The surface this binder covers is mostly helical, with exposed aromatic and aliphatic side chains set among charged ones, including several arginines. It belongs to the UPF0262 protein GGQ63_002463 from Hyphomicrobiales, and the binder is a 72-residue minibinder with four helices.

Target sequence: MAEAAIEGRLVAVELDEGSIGRSTPDVEHERAIAIHDLLEDNRFLPEGQKPGAFRLRLAIAQNRLAFEVADEAGTALVTHLLSLSPLKRIVRDYFLICDSYYDAIRTATPSRIEAIDMGRRGVHDEGSRLLIERLKGKIRVDFETARRLFTLVCALHWKAPS

Starting binder: MSPPERAARRLVAELRRAAERGDARAVDRLARELMRMLRFMSSGADEIYAEVLRILVEFRERYPNFLEEVER

Modelled complex:
Amino acid sequence: MAEAAIEGRLVAVELDEGSIGRSTPDVEHERAIAIHDLLEDNRFLPEGQKPGAFRLRLAIAQNRLAFEVADEAGTALVTHLLSLSPLKRIVRDYFLICDSYYDAIRTATPSRIEAIDMGRRGVHDEGSRLLIERLKGKIRVDFETARRLFTLVCALHWKAPS
Amino acid sequence: MSPPERAARRLVAELRRAAERGDARAVDRLARELMRMLRFMSSGADEIYAEVLRILVEFRERYPNFLEEVER
Repeated sequence: MAEAAIEGRLVAVELDEGSIGRSTPDVEHERAIAIHDLLEDNRFLPEGQKPGAFRLRLAIAQNRLAFEVADEAGTALVTHLLSLSPLKRIVRDYFLICDSYYDAIRTATPSRIEAIDMGRRGVHDEGSRLLIERLKGKIRVDFETARRLFTLVCALHWKAPS
Repeated sequence: MSPPERAARRLVAELRRAAERGDARAVDRLARELMRMLRFMSSGADEIYAEVLRILVEFRERYPNFLEEVER
């Protein structure tokens, strides 16, 4: 049986400066790259909404990632909260393997380099699938959109509460 | 092609030219910049990772001591 089409898409993504905060120019550039990639091609349909275009604002409150969804005109529709704790572990693991990847290319055999790259993609896929699972029943996304959302979560570089 | 993908592909072209002339410091600098950028790209990233890998492996085979040069 064919999968049902997801007839919604994001047309804008904003980051809440009050909770996520500004950062270095490099981090701001990384955030812009991730947002651009997400907006270029995505499937994003909040449950119970008609097919159409949507806006997303990401915010962090009390160790939760808030998905504040609006229609194209900016009228608020729904906010969903996701726990940050499982995301923090996977994001850390992704950065660790990315940081080691270049050194591996310099010294390791081609087959070992390929295995490390498969691991990098596997950790990223783990984060993407976690987002799909946590958004289940809340926001329908395809896997490629979940991948781009996870990349954006990585680019947030949010500060842990002390 | 998105602007980030276009920028990354320009850096790959620069990386290839540096590798062809044996410029280990430029190869290291450009490869590090590409690796940082690719962490935050989804579109086209796997293809660019593969190209960077190919260039670096071939460079490593021609210049096996480049690690000692750039680590100092």

Nothing here is measured in a lab: every structure and every outcome comes from computational prediction. Each trial mutates the best design so far, and its mutations carry forward only if predicted binding improves.

Is R32K worth making in the binder? Not for binding; no change is expected. On helix 2, both arginine and lysine rest against target Y102. The swap removes a close approach to the positive charge of target R106, but that repulsion apparently costs little.

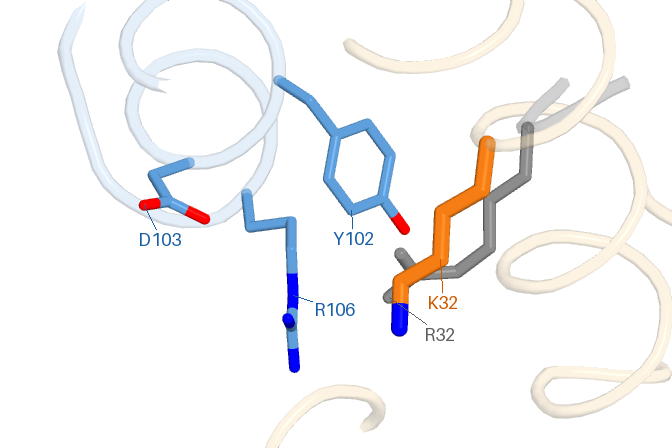
R32K beside target Y102 and R106, with the old side chain in gray, the new one in orange and target residues in blue. In every panel, a dashed line is a polar contact in that particular model; a bond that most other predictions lack is treated as absent in the text.

Does the A31H/L53R variant have less affinity than the starting design? No, it is predicted to have far more, and both mutations carry forward. On helix 2, alanine touches only target Y102, whereas histidine also reaches I105 and R106 and hydrogen bonds to the latter. On helix 3, arginine gives up leucine's contact with target I105, keeps I113 and adds a salt bridge to E114. Both plausibly combine packing with polar pairing, though this trial cannot divide the credit.

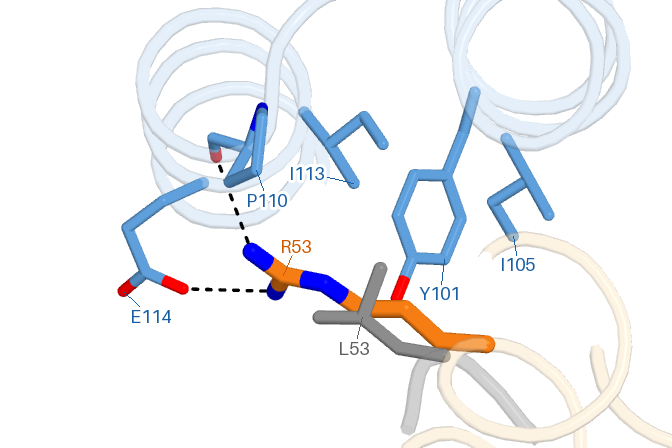
L53R with target I105, I113 and E114.

Is the D46Q/L56I version a better binder than the best design so far? No, they are predicted to be on par. On helix 3, glutamine trades aspartate's salt bridge with target R121 for packing there and a hydrogen bond to R120. Isoleucine keeps leucine's contact with target I105 and adds R106, with no net benefit from the pair.

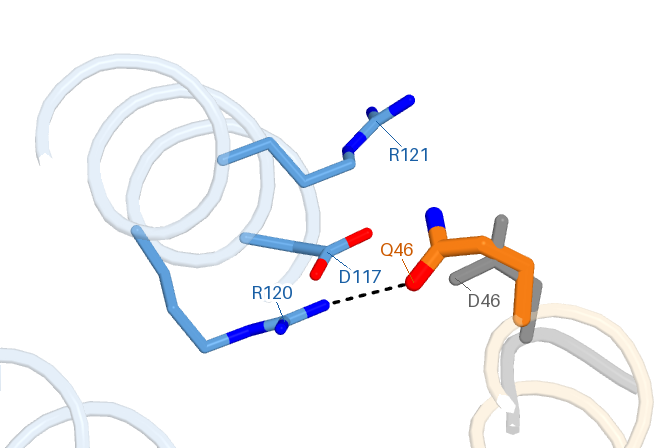
D46Q near target R120 and R121.

Would D28Y/S42W pay off? Not in predicted binding, which stays about level. In the loop after helix 2, tryptophan keeps serine's backbone hydrogen bond to target D37 and its contact with R148, while reaching H124 and R147 and hydrogen bonding to E144. Tyrosine, however, loses aspartate's salt bridge to target R106 and only grazes the surface. A gain and a loss may be cancelling.

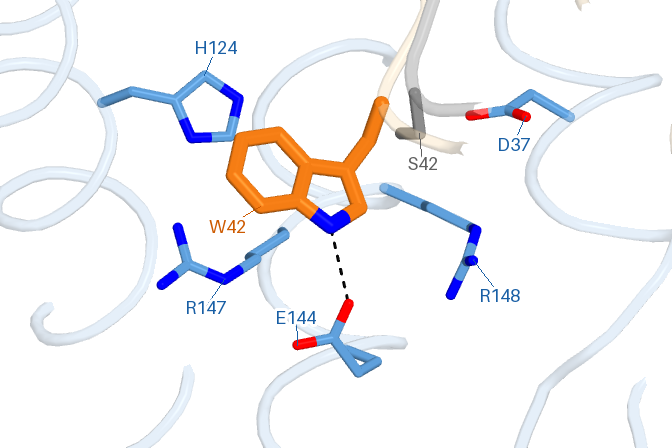
S42W among target H124, E144, R147 and R148.

Does F66Q cost any affinity? No, the modelled affinity is about the same. Phenylalanine on helix 4 leans on target R106, while glutamine finds no lasting partner, so this aromatic contact looks dispensable.

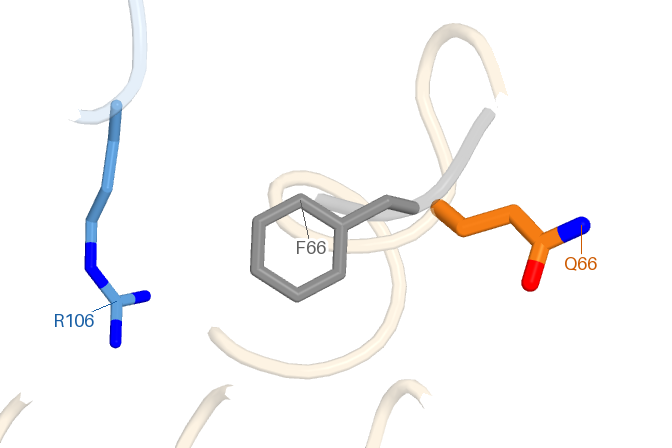
F66Q next to target R106.

Does F40M/S42P make a better binder? No, it is predicted to make a far poorer one. Binder F40, at the end of helix 2, sits among target E30, I33, F95, T151, C154 and A155, and binder S42 hydrogen bonds to target D37. The variant docks differently, with neither new residue in steady contact. Losing the ring could be responsible, as could proline, which restricts the loop and has no backbone NH to donate.

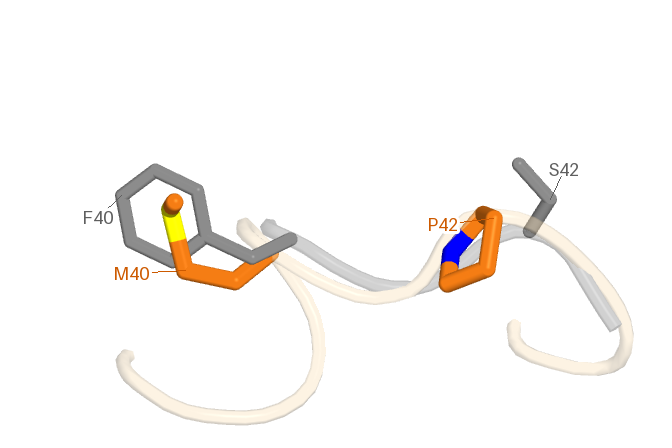
F40M/S42P, with the old binder laid onto the new pose and no target residue close enough to draw.

Is there anything to gain from S2T? Not for binding; no change is expected. Near the binder's N-terminus, serine only brushes target H36 and E40. Threonine settles against E40, but this small contact seems to matter little.

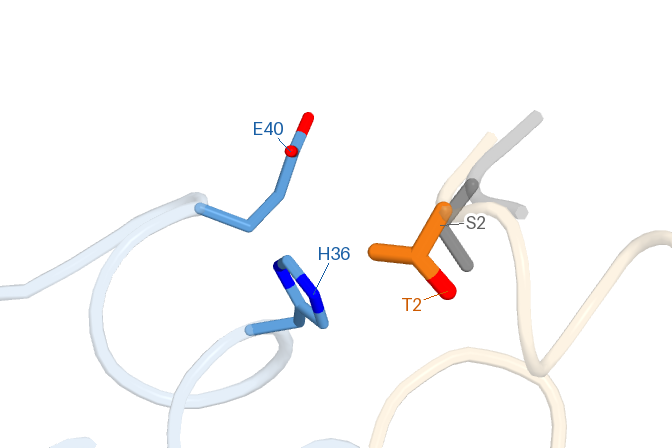
S2T near target H36 and E40.

Does S43A/Y49R weaken the hold on the target? No, the computed affinity is about the same. At loop position 43, serine and alanine both just skim target D37. On helix 3, arginine lies against target Y101 and R120 as tyrosine does, which may explain why it is tolerated so near R120's positive charge.

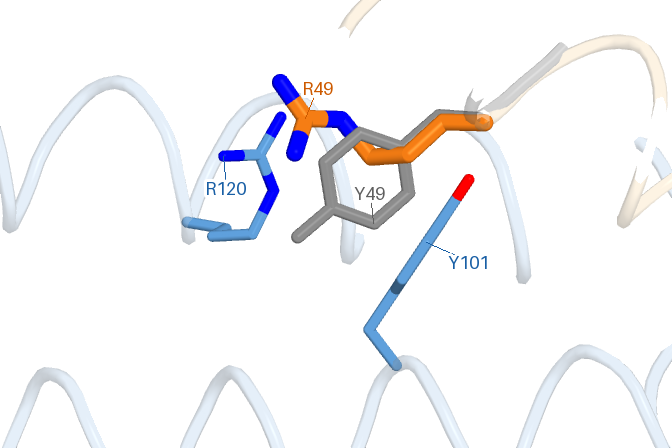
Y49R with target Y101 and R120.

Is the S42V version better than the best design so far? Yes, it is predicted to be the better binder, and valine is kept. Serine's side-chain hydrogen bond to target D37 goes, but the backbone bond survives, and valine touches target R147 as well as R148. Nearby, binder S43 gains hydrogen bonds to target D37 and R148, and binder R39 forms a salt bridge with target E30. A compact, branched residue may seat the loop well, though tryptophan made several of the same contacts without a gain when paired with D28Y.

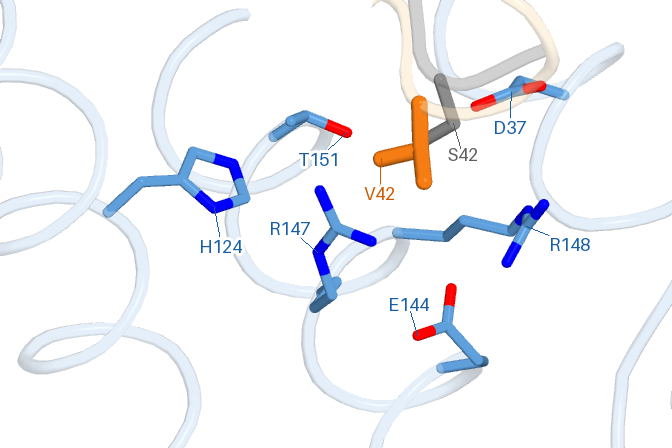
S42V with target D37, R147 and R148.

Is Y49F/R53Y worth adopting? Probably not; binding is predicted to fall. Phenylalanine preserves the contacts with target Y101 and R120. Tyrosine at 53 meets target I105 and I113 but loses arginine's contact with E114 and its hydrogen bond to the P110 backbone. That makes R53Y the likelier cause, although it is not tested alone.

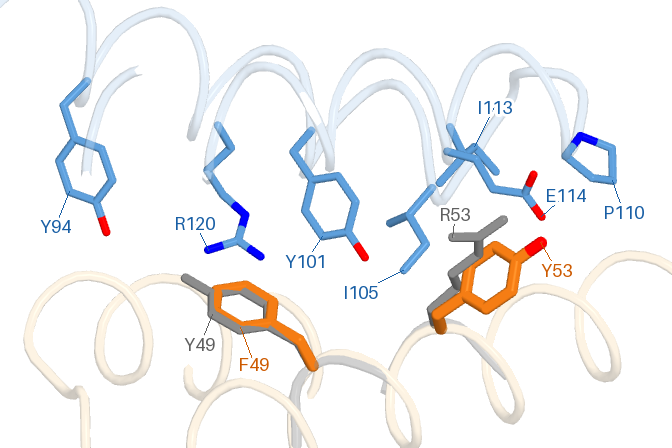
Y49F/R53Y with target Y101, I105, P110, I113, E114 and R120.

Does the V42D/R53A variant retain less affinity? No, it is predicted to retain about the same. Aspartate keeps the backbone bond to target D37 and forms salt bridges with R147 and R148, though it sits near the negative E144. Alanine gives up arginine's contacts and touches only target I105. Either the new salt bridges offset that loss, or neither mutation matters much.

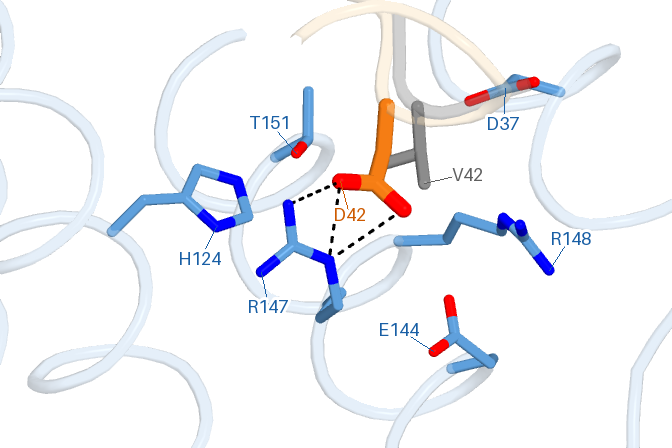
V42D among target E144, R147 and R148.

Does M37W give a better binder? No, the two are on par in the prediction. Methionine on helix 2 contacts target I33, and tryptophan extends that to H29. Covering more surface here brings no evident reward.

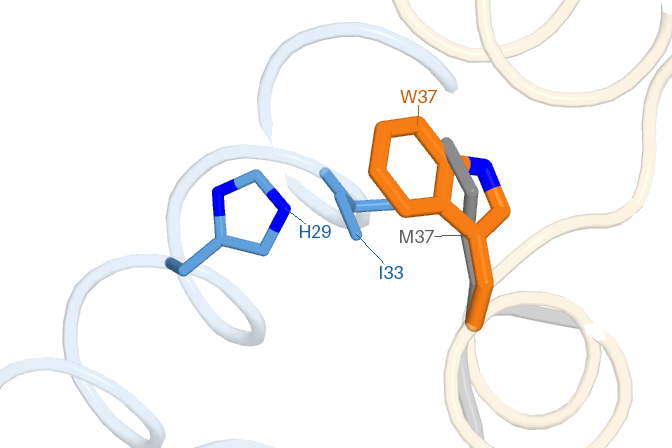
M37W beside target H29 and I33.

Would S43Q/D46N be worthwhile? Not for binding, which is expected to hold steady. Glutamine keeps serine's backbone bond to target D37 and its hydrogen bond to R148, but drops the side-chain bond to D37. Where aspartate hardly reaches target R121 in this design, asparagine lies against it and hydrogen bonds to R120. These polar exchanges appear roughly even.

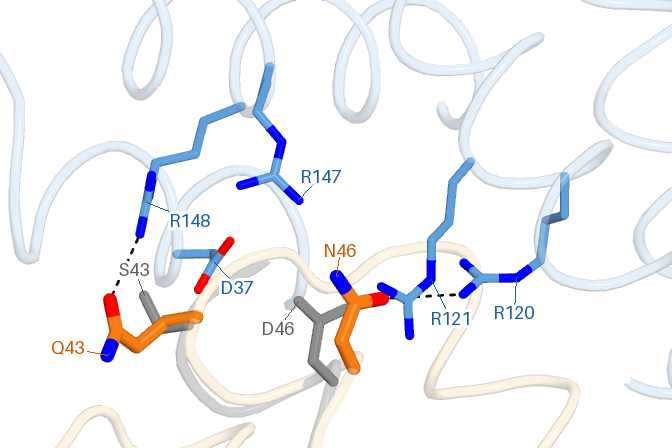
S43Q/D46N with target D37, R120, R121 and R148.

Does S43G/L56V have less affinity than the best design so far? No, it is predicted to have more, and both mutations carry forward. Glycine keeps only the backbone bond to target D37, and valine touches target I105 just as leucine does. Elsewhere, binder M1 gains a backbone hydrogen bond to target E40 and binder R53 reaches target I105, while other hydrogen bonds disappear. The contacts do not clearly explain the gain; smaller side chains or a more flexible loop may ease the fit.

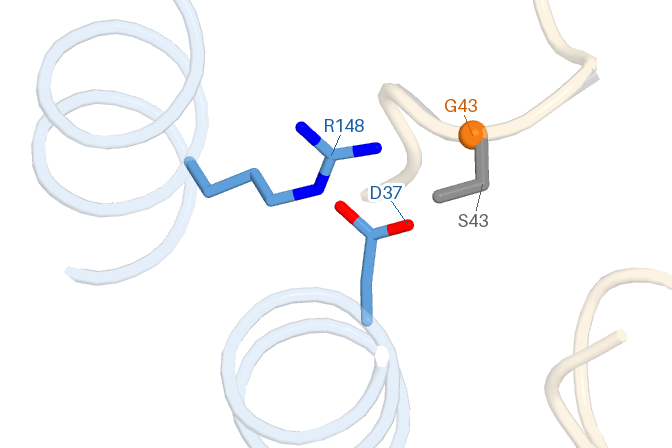
S43G next to target D37 and R148.

Is the H31A/V42S version a stronger binder? No, it is predicted to be far weaker. Alanine keeps target Y102 but loses histidine's reach to I105 and R106. Serine regains a side-chain bond to target D37 and lets go of R147. Thinner packing at two separate sites plausibly accounts for the large drop.

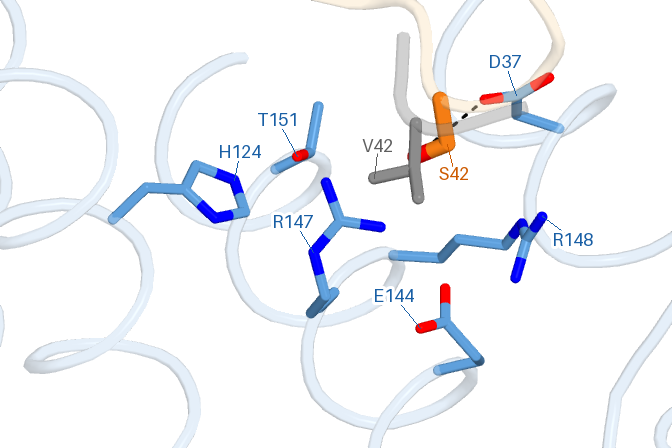
V42S with target D37, R147 and R148.

Is V42S/Y49R a useful change? Probably not; a fall in binding is predicted. Serine again loses target R147, while arginine keeps tyrosine's packing partners but brings a positive charge close to target R120. Y49R was tolerated alongside S43A, so suspicion falls mainly on V42S.

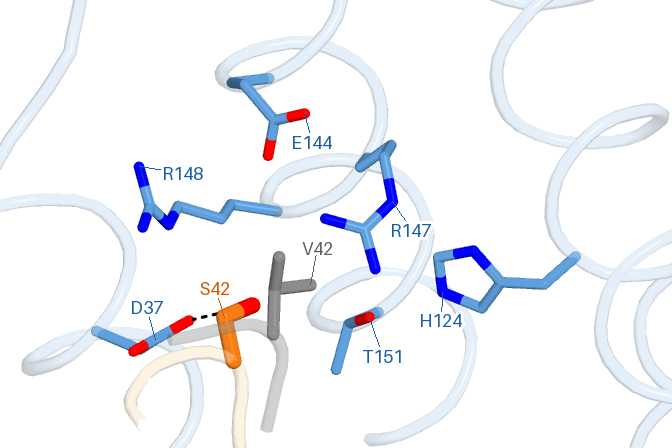
V42S near target H124, R147 and R148.

Does F40Y/G43W lower affinity? Yes, the variant is predicted to retain less. Tyrosine stays in the phenylalanine's pocket and adds hydrogen bonds to target E30 and H157, while tryptophan adds packing against target D37 and R148. These extra contacts do not explain a loss. Burying a hydroxyl or crowding the loop could carry a cost.

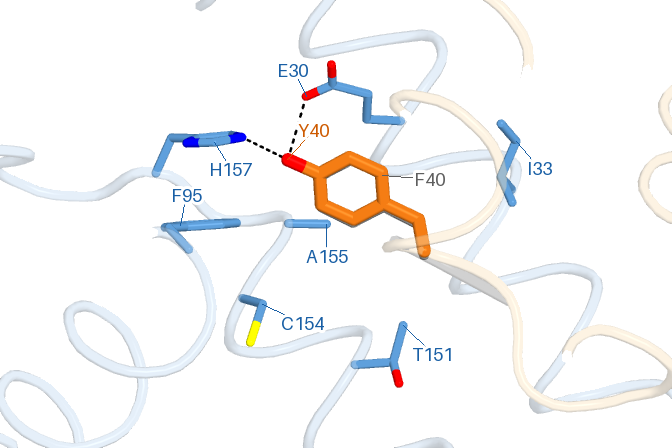
F40Y among target E30, F95, C154 and H157.

Does V42K/R53M improve on the best design so far? No, it is modelled as a far poorer binder. Lysine touches target H124 and R147, but places like charge beside R147 and loses both the R148 contact and the backbone bond to D37. Methionine keeps the packing against target I105 and I113 but cannot make arginine's salt bridges to E114 and D117. Since R53A was tolerated alongside V42D, lysine seems the larger problem.

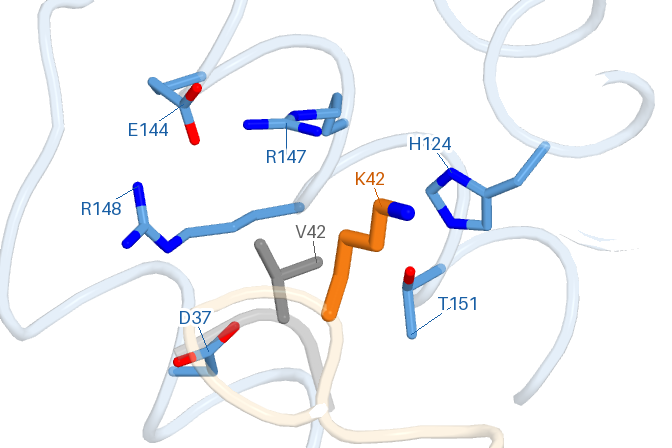
V42K with target D37, H124, R147 and R148.

Is V42S worth making on its own? Probably not; binding is predicted to fall. Serine adds a side-chain hydrogen bond to target D37 but loses valine's packing against R147 and R148, which seems the more valuable. The drop is in the same range as for V42S/Y49R and milder than for H31A/V42S, suggesting that Y49R costs little and that binder H31 makes its own contribution.

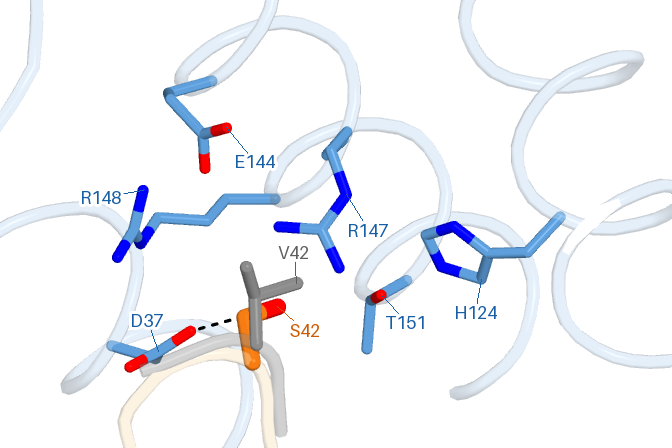
V42S beside target D37, R147, R148 and T151.

The best design overall is A31H/S42V/S43G/L53R/L56V. It is predicted to bind far better than the start, with a confidently modelled interface.

Its sequence: MSPPERAARRLVAELRRAAERGDARAVDRLHRELMRMLRFMVGGADEIYAEVRRIVVEFRERYPNFLEEVER

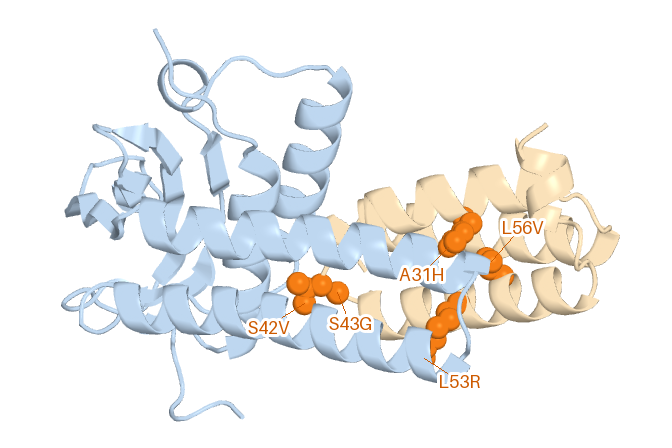
The final complex, with the target in pale blue, the binder in pale orange and side chains that differ from the start as orange spheres.

So what does this target want from a binder? The predictions favor phenylalanine at binder position 40, in the pocket around target I33, F95, C154 and A155, followed by a loop whose backbone hydrogen bonds to target D37. Valine at binder position 42, against target R147 and R148, has the clearest support, and aspartate may also serve. At binder position 31 they favor histidine, which spans target Y102, I105 and R106.

Arginine at binder position 53 suits target I113 and the acidic E114 and D117, though alanine is tolerated alongside V42D. Small residues, glycine at 43 and valine at 56, are favored as a pair. Binder positions 2, 32, 37, 46, 49 and 66 appear more forgiving.

The predictions disfavor serine in place of valine at 42. On the evidence of paired mutations, they also argue against lysine or proline there, alanine at 31, methionine or tyrosine at 40 or 53, and tryptophan at 43. Extra contacts alone are a poor guide: the favored designs keep the loop compact and its backbone bonded to the target.